Editing a minibinder against a tapeworm dynein light chain

The binder covered a surface of the dynein light chain from Eucestoda made up of neighbouring β-strands, the loop joining them and one side of a helix. The strands offered backbone hydrogen bonds, flanked by a mix of hydrophobic and polar side chains.

Target sequence: MSSHQHNRCHGKKGSNDPCDVRAKFVSKDLHEKNETLFLEVVQTACQLYDDLVDLSTAIKQTMDEKYGPTWHVVVGPNFASHIMHEKNAFAHIKCNNLSFLIYKYG

Starting design, an 88-residue minibinder: QRRPPLFPLNLTYPFRDGGRRARGTISIVLYTDTPDVVIAQPDFILRYRDGRFVLTIDEDAGMTREEALAIFGEDIPEENLTIRFRRR

Predicted starting complex, target first:
Amino acid sequence: MSSHQHNRCHGKKGSNDPCDVRAKFVSKDLHEKNETLFLEVVQTACQLYDDLVDLSTAIKQTMDEKYGPTWHVVVGPNFASHIMHEKNAFAHIKCNNLSFLIYKYG
Amino acid sequence: QRRPPLFPLNLTYPFRDGGRRARGTISIVLYTDTPDVVIAQPDFILRYRDGRFVLTIDEDAGMTREEALAIFGEDIPEENLTIRFRRR
Repeated sequence: MSSHQHNRCHGKKGSNDPCDVRAKFVSKDLHEKNETLFLEVVQTACQLYDDLVDLSTAIKQTMDEKYGPTWHVVVGPNFASHIMHEKNAFAHIKCNNLSFLIYKYG
Repeated sequence: QRRPPLFPLNLTYPFRDGGRRARGTISIVLYTDTPDVVIAQPDFILRYRDGRFVLTIDEDAGMTREEALAIFGEDIPEENLTIRFRRR
């Protein structure tokens, strides 16, 4: 873990520290080499934005740039879903008490 | 008091995939205690908040208001659906 005493939020550690933004997988279908990038993309978005439209837009744009179109994002505190996705192109991530579905289809 | 209803959304919609027209499908259930959900798709954003939906459609998607009402209005009462168009 790189959450440490010199981050922008005074380096404090805690499960509910609002400045210690940590993303974690709930489930995934990803090539192993890409897992860290998916977590970093979500963590970065959460550090920059609070609004769900801004969060989803930033994540989708980053994924389309890095891996090519076409990525889809769902974000909210609570929902259930059934989606179709391409192999090695699905992540369900929790960060800041929000769930993010990030997947490629088409 | 009364619990808000569950909102199942079962949508089949056109979108552009690398310049081609493709079809997307999503099934999602909004729980009664969710305050906010954003569904960001290639050519639109659908936001649920406080019992209302705002659908924002990219102007270059080629979806008309009539088509949007046909796709989204089956699951969302028109009184709870605001349709907007945006330029990228």

The binder's second strand paired with target A80 and H82, and its third strand with target V73 and V75. All structures here were modelled, and every verdict on binding is a prediction drawn from them, not a measurement. Each mutant was made from the template, meaning the best design so far, and compared with it.

The first mutant combined I26->L and D36->F. Binder I26, in the second strand, had rested against target I83, and the binder's loop residue D36 against target L52. The calculation strongly disfavored the pair. It could not place the mutant reliably on the target, so there were no contacts to interpret.

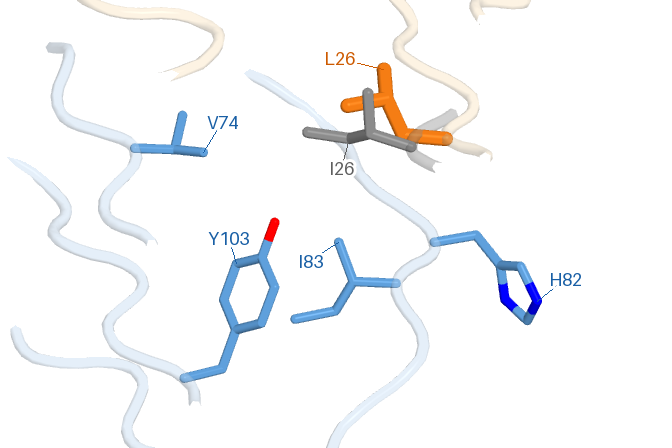
I26->L is overlaid on the template's pose near target V74, H82, I83 and Y103, with the old side chain gray, the new one orange and target residues blue. The close-ups each come from a single predicted structure, whose polar contacts are dashed; the text follows the consensus of the predictions, so the two can differ.

Next, I28->Y replaced a second-strand residue that touched target F79, while D36->W changed the loop beside target L52. This mutant was heavily disfavored, and its binding pose was uncertain. Aromatic bulk may have been hard to accommodate at either site.

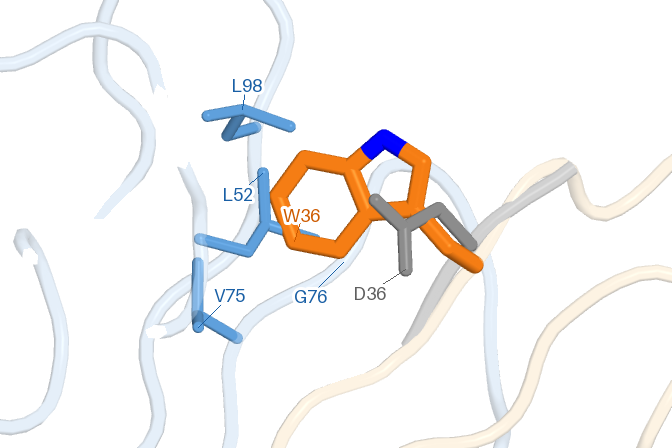
D36->W is overlaid on the template's pose near target L52, V75, G76 and L98.

L30->F, in the second strand, came with E74->R, in the binder's helix. Neither old residue had made steady contact with the target. The calculation favored this mutant, and it became the template. F30 now lay against target F79, which binder Y31 no longer touched, while R74 found no lasting partner. Packing between aromatic rings is a plausible reason, though the edits were not tested separately.

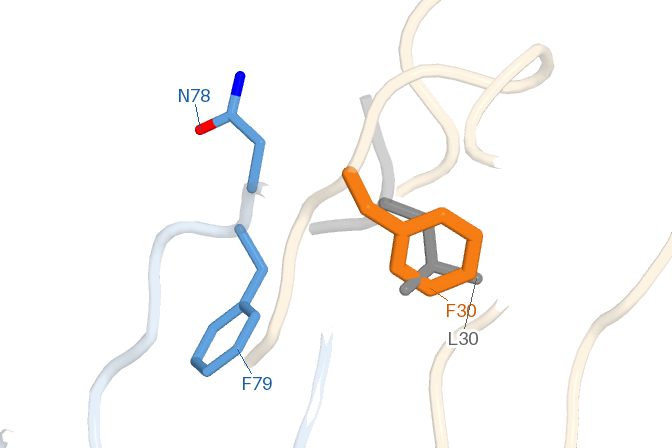
L30->F is shown with target N78 and F79.

A40->N altered a third-strand residue that touched target V73 and paired with its backbone. The edit was favored and carried forward. N40 kept those interactions, packed against target S56 and hydrogen-bonded to both S56 and T57. Its amide probably helped by reaching hydroxyl-bearing residues on the target's helix, to which alanine's methyl group could offer no hydrogen bond.

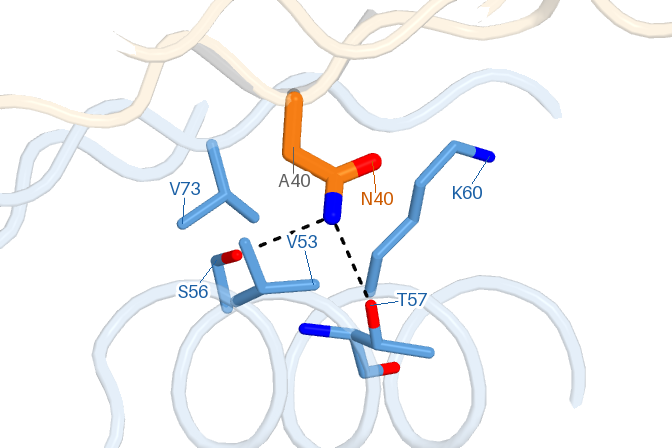
A40->N is shown among target V53, S56, T57, K60 and V73.

I26->T was then paired with P42->Y. Binder I26 had contacted target I83, and P42, in a loop, had sat against target T70 and H72. The result was strongly disfavored, with no dependable pose. Losing either hydrophobic surface or proline's backbone restraint could have been responsible.

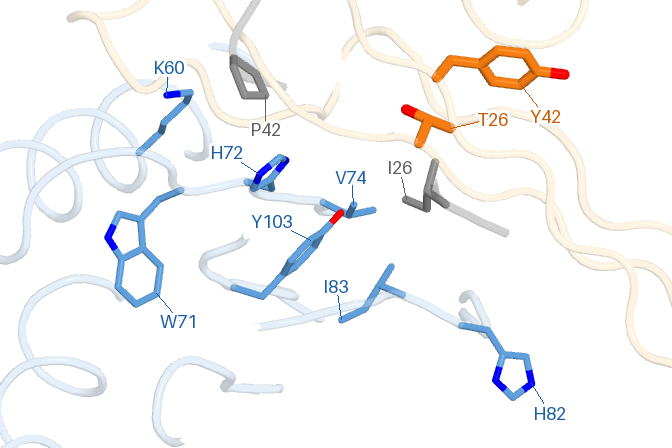
P42->Y and I26->T are overlaid on the template's pose near target K60, W71, H72, V74, H82, I83 and Y103.

F30->D put a carboxylate in place of the ring that lay against target F79. The calculation disfavored it by a wide margin. D30 held no steady contact, binder V29 lost its backbone bond to target A80, and binder P35 left target P77, although binder I26 gained target V74 and S81. A short, charged group apparently suited this aromatic patch poorly and unsettled the adjoining strand pairing.

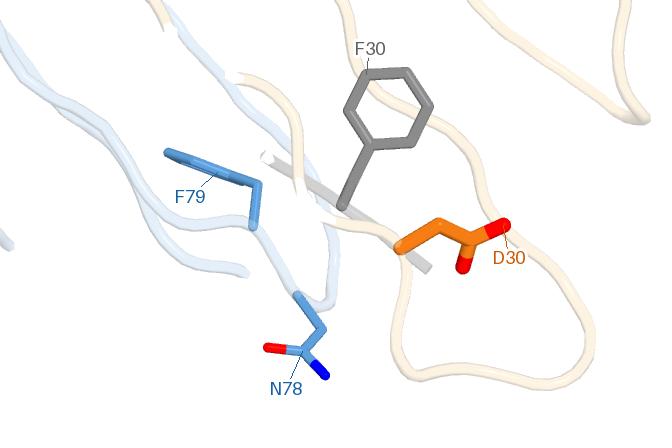
F30->D is shown with target N78 and F79.

D36->K, made alone, reversed the charge of the loop residue touching target L52. It was strongly disfavored, and the complex could not be modelled with confidence. Phenylalanine, tryptophan and lysine are all larger than aspartate and lack its negative charge, so size or charge may have mattered here. The contact with L52 alone did not explain the sensitivity.

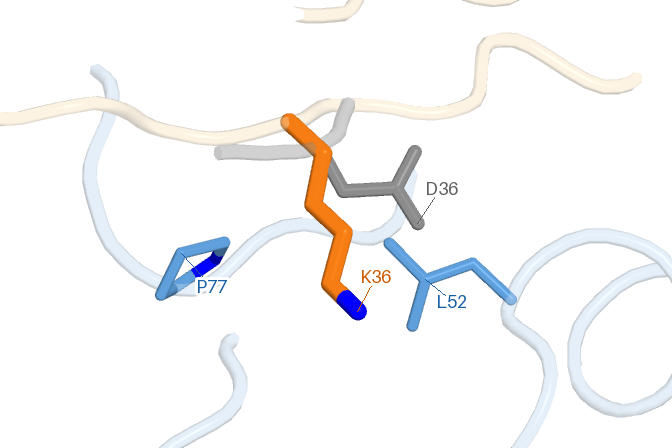
D36->K is shown with target L52 and P77.

V29->N and N40->S came together. Binder V29 had paired with the backbone of target A80, and N40 had engaged target S56, T57 and V73. The calculation heavily disfavored the combination. Both positions kept their backbone bonds, and S40 still touched V73, but its links to the helix were gone. Serine was probably too short, though replacing a strand-forming valine may also have been costly.

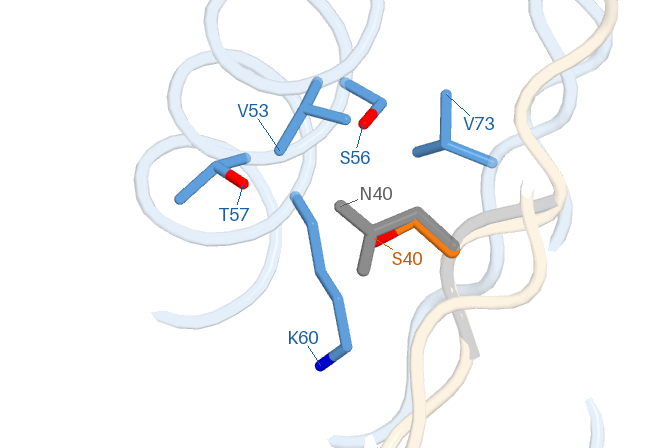
N40->S is shown among target V53, S56, T57, K60 and V73.

In the binder's first strand, F7->Y accompanied D17->A. F7 had no steady partner on the target, whereas D17 hydrogen-bonded to target T70 and touched G106. This mutant was strongly favored, and both edits entered the template. A17 kept only the G106 contact and Y7 made no lasting one, so the contacts did not explain the gain. Removing a negative charge near the target's C-terminal carboxylate might have helped, but neither edit was isolated.

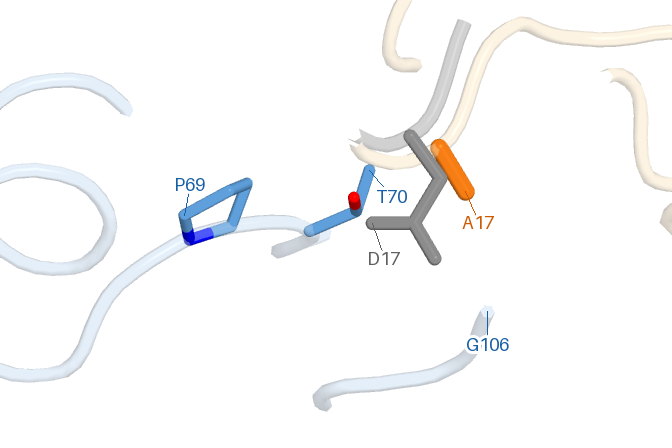
D17->A is shown with target P69, T70 and G106.

S27->V changed a second-strand residue whose backbone paired with target H82. The calculation was essentially indifferent, and the template kept serine. V27 preserved the pairing, and binder I28 picked up target V74. A position that works through its backbone may depend little on its side chain.

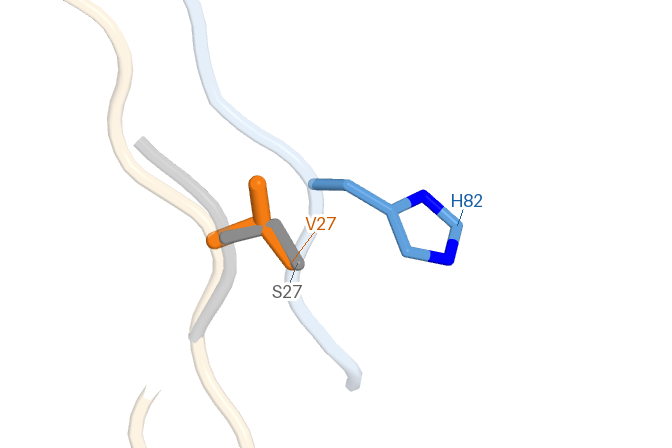
S27->V is shown with target H82.

I28->F was combined with R88->N. In this template, binder I28 lay against target F79 and S81, while the terminal R88 had no stable contact. The pair was strongly disfavored. F28 touched target V74 and S81, and N88 remained unengaged. Target F79 lost both binder positions 28 and 30, although binder V37 now reached it. The larger side chain may have disrupted the packing around that ring.

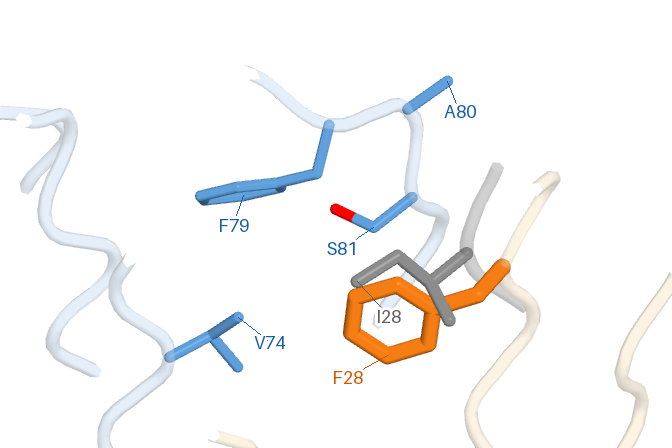
I28->F is shown among target V74, F79, A80 and S81.

Another mutant carried Y13->W and I26->V. Binder Y13, in the first strand, had only grazed target H72 and Y103, and I26 had rested on target I83. The calculation disfavored it sharply. V26 still met I83, but W13 had no steady contact. Binder F15 lost target T70 and G106, and binder V38 lost its packing against target V75, while binder I28 and T34 gained target V74 and P77, respectively. Such scattered changes suggest that one or both edits shifted how the binder sat.

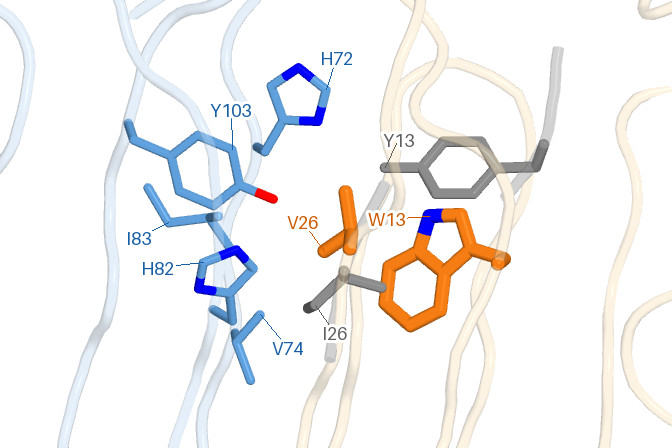
I26->V and Y13->W are shown with target H72, V74, H82, I83 and Y103.

F30->V and N40->S shortened the binder residues that met target F79 and target S56, T57 and V73, respectively. The mutant was disfavored. V30 no longer reached F79, and S40 retained only V73, so either loss could have contributed. Binder Y31 came to rest on target N78 and F79, perhaps compensating in part.

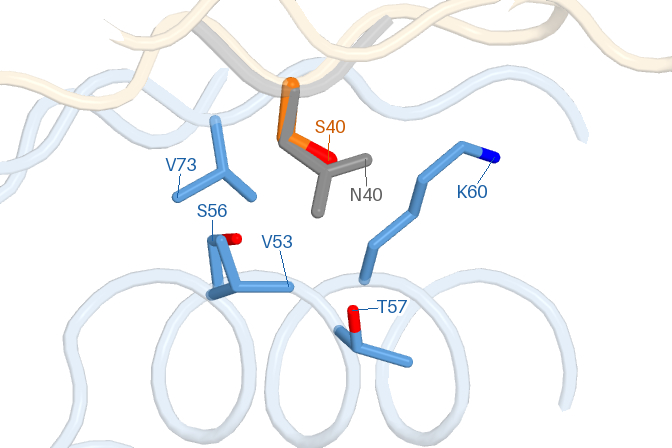
N40->S is shown with target V53, S56, T57, K60 and V73.

R23->Y changed a second-strand residue that brushed target Y105, and V38->I enlarged a third-strand residue nestled among target L52, V53 and V75. The calculation disfavored the pair. Both new residues kept the old contacts, including the backbone bond to V75, leaving the cause unclear. Crowding at 38 and the loss of charge at 23 are both possible.

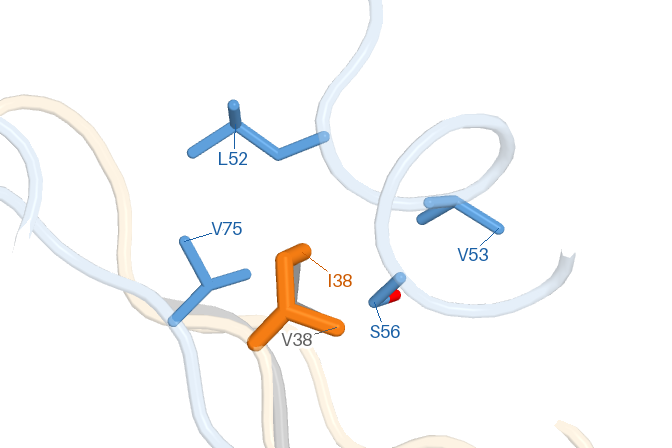
V38->I is shown among target L52, V53, S56 and V75.

I39->W placed a large ring where the third strand touched target V74. It was disfavored by a large margin. W39 still touched V74 and binder T34 gained target P77, but binder I28 and F30 both lost target F79, and binder V38 stopped packing against target V75. The indole probably pushed its neighbours away from their partners.

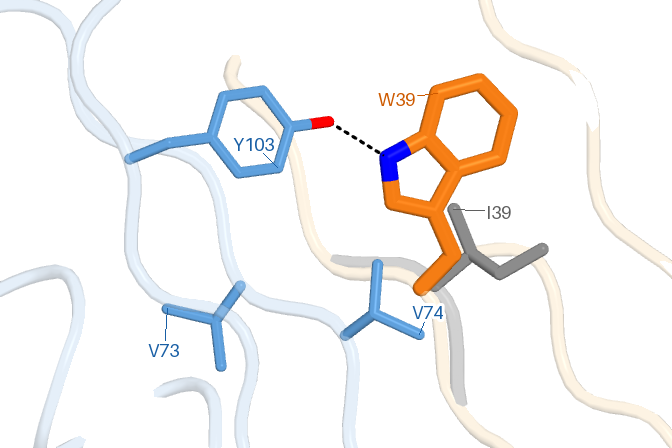
I39->W is shown with target V73, V74 and Y103.

V37->I lengthened a third-strand residue that, in this template, lightly touched target L52, V75 and G76. It was neither favored nor disfavored, and valine stayed. I37 added only a glancing contact with target N78, suggesting room for the extra carbon but little to bury it against.

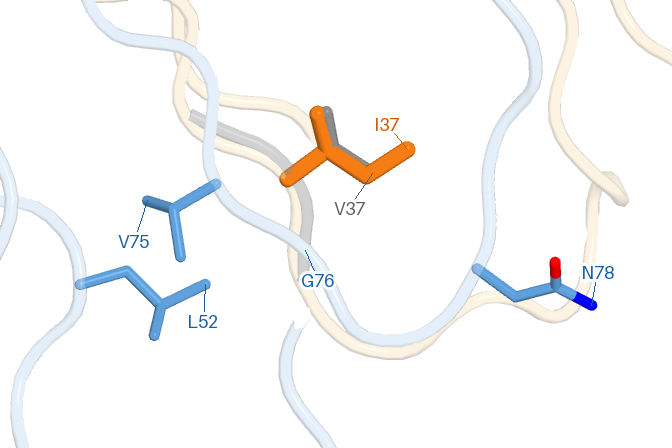
V37->I is shown with target L52, V75, G76 and N78.

The best design overall carried F7->Y, D17->A, L30->F, A40->N and E74->R. The calculation strongly favored it over the start and modelled its interface with confidence.

Final design: QRRPPLYPLNLTYPFRAGGRRARGTISIVFYTDTPDVVINQPDFILRYRDGRFVLTIDEDAGMTREEALAIFGRDIPEENLTIRFRRR

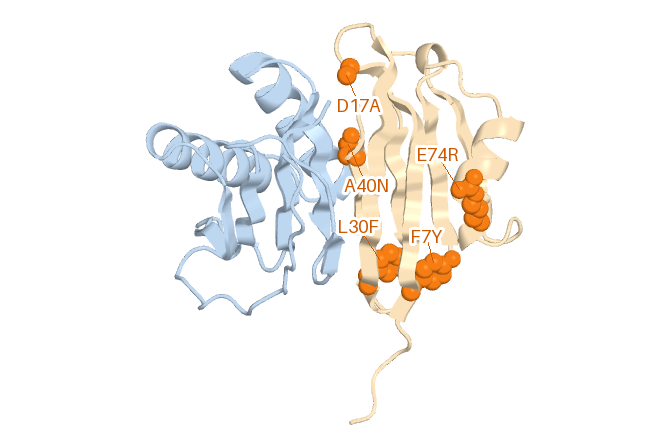
The final complex is shown with the target pale blue, the binder pale orange and the side chains that differ from the start as orange spheres.

Against this target, the predictions favored a binder that kept its backbone pairing, through positions 27 and 29 to target H82 and A80, and through 38 and 40 to target V75 and V73. On that framework they preferred phenylalanine at binder position 30, against target F79, and asparagine at 40, long and polar enough to reach target S56 and T57. Medium-sized aliphatic residues, binder I26, I28, V38 and I39, supplied the surrounding packing. Binder F15, Q41 and P42 covered the area around target T70 and H72, and binder R47 formed a salt bridge with target D51, although none of these was tested alone. Alanine at 17 and tyrosine at 7 were favored as a pair, and positions 27 and 37 tolerated modest changes.

The predictions argued against aspartate at binder position 30, lysine at 36 and tryptophan at 39. With less certainty, because the edits came in pairs, they also argued against aromatic rings at 28 or 36, serine at 40 and replacing the isoleucine at 26.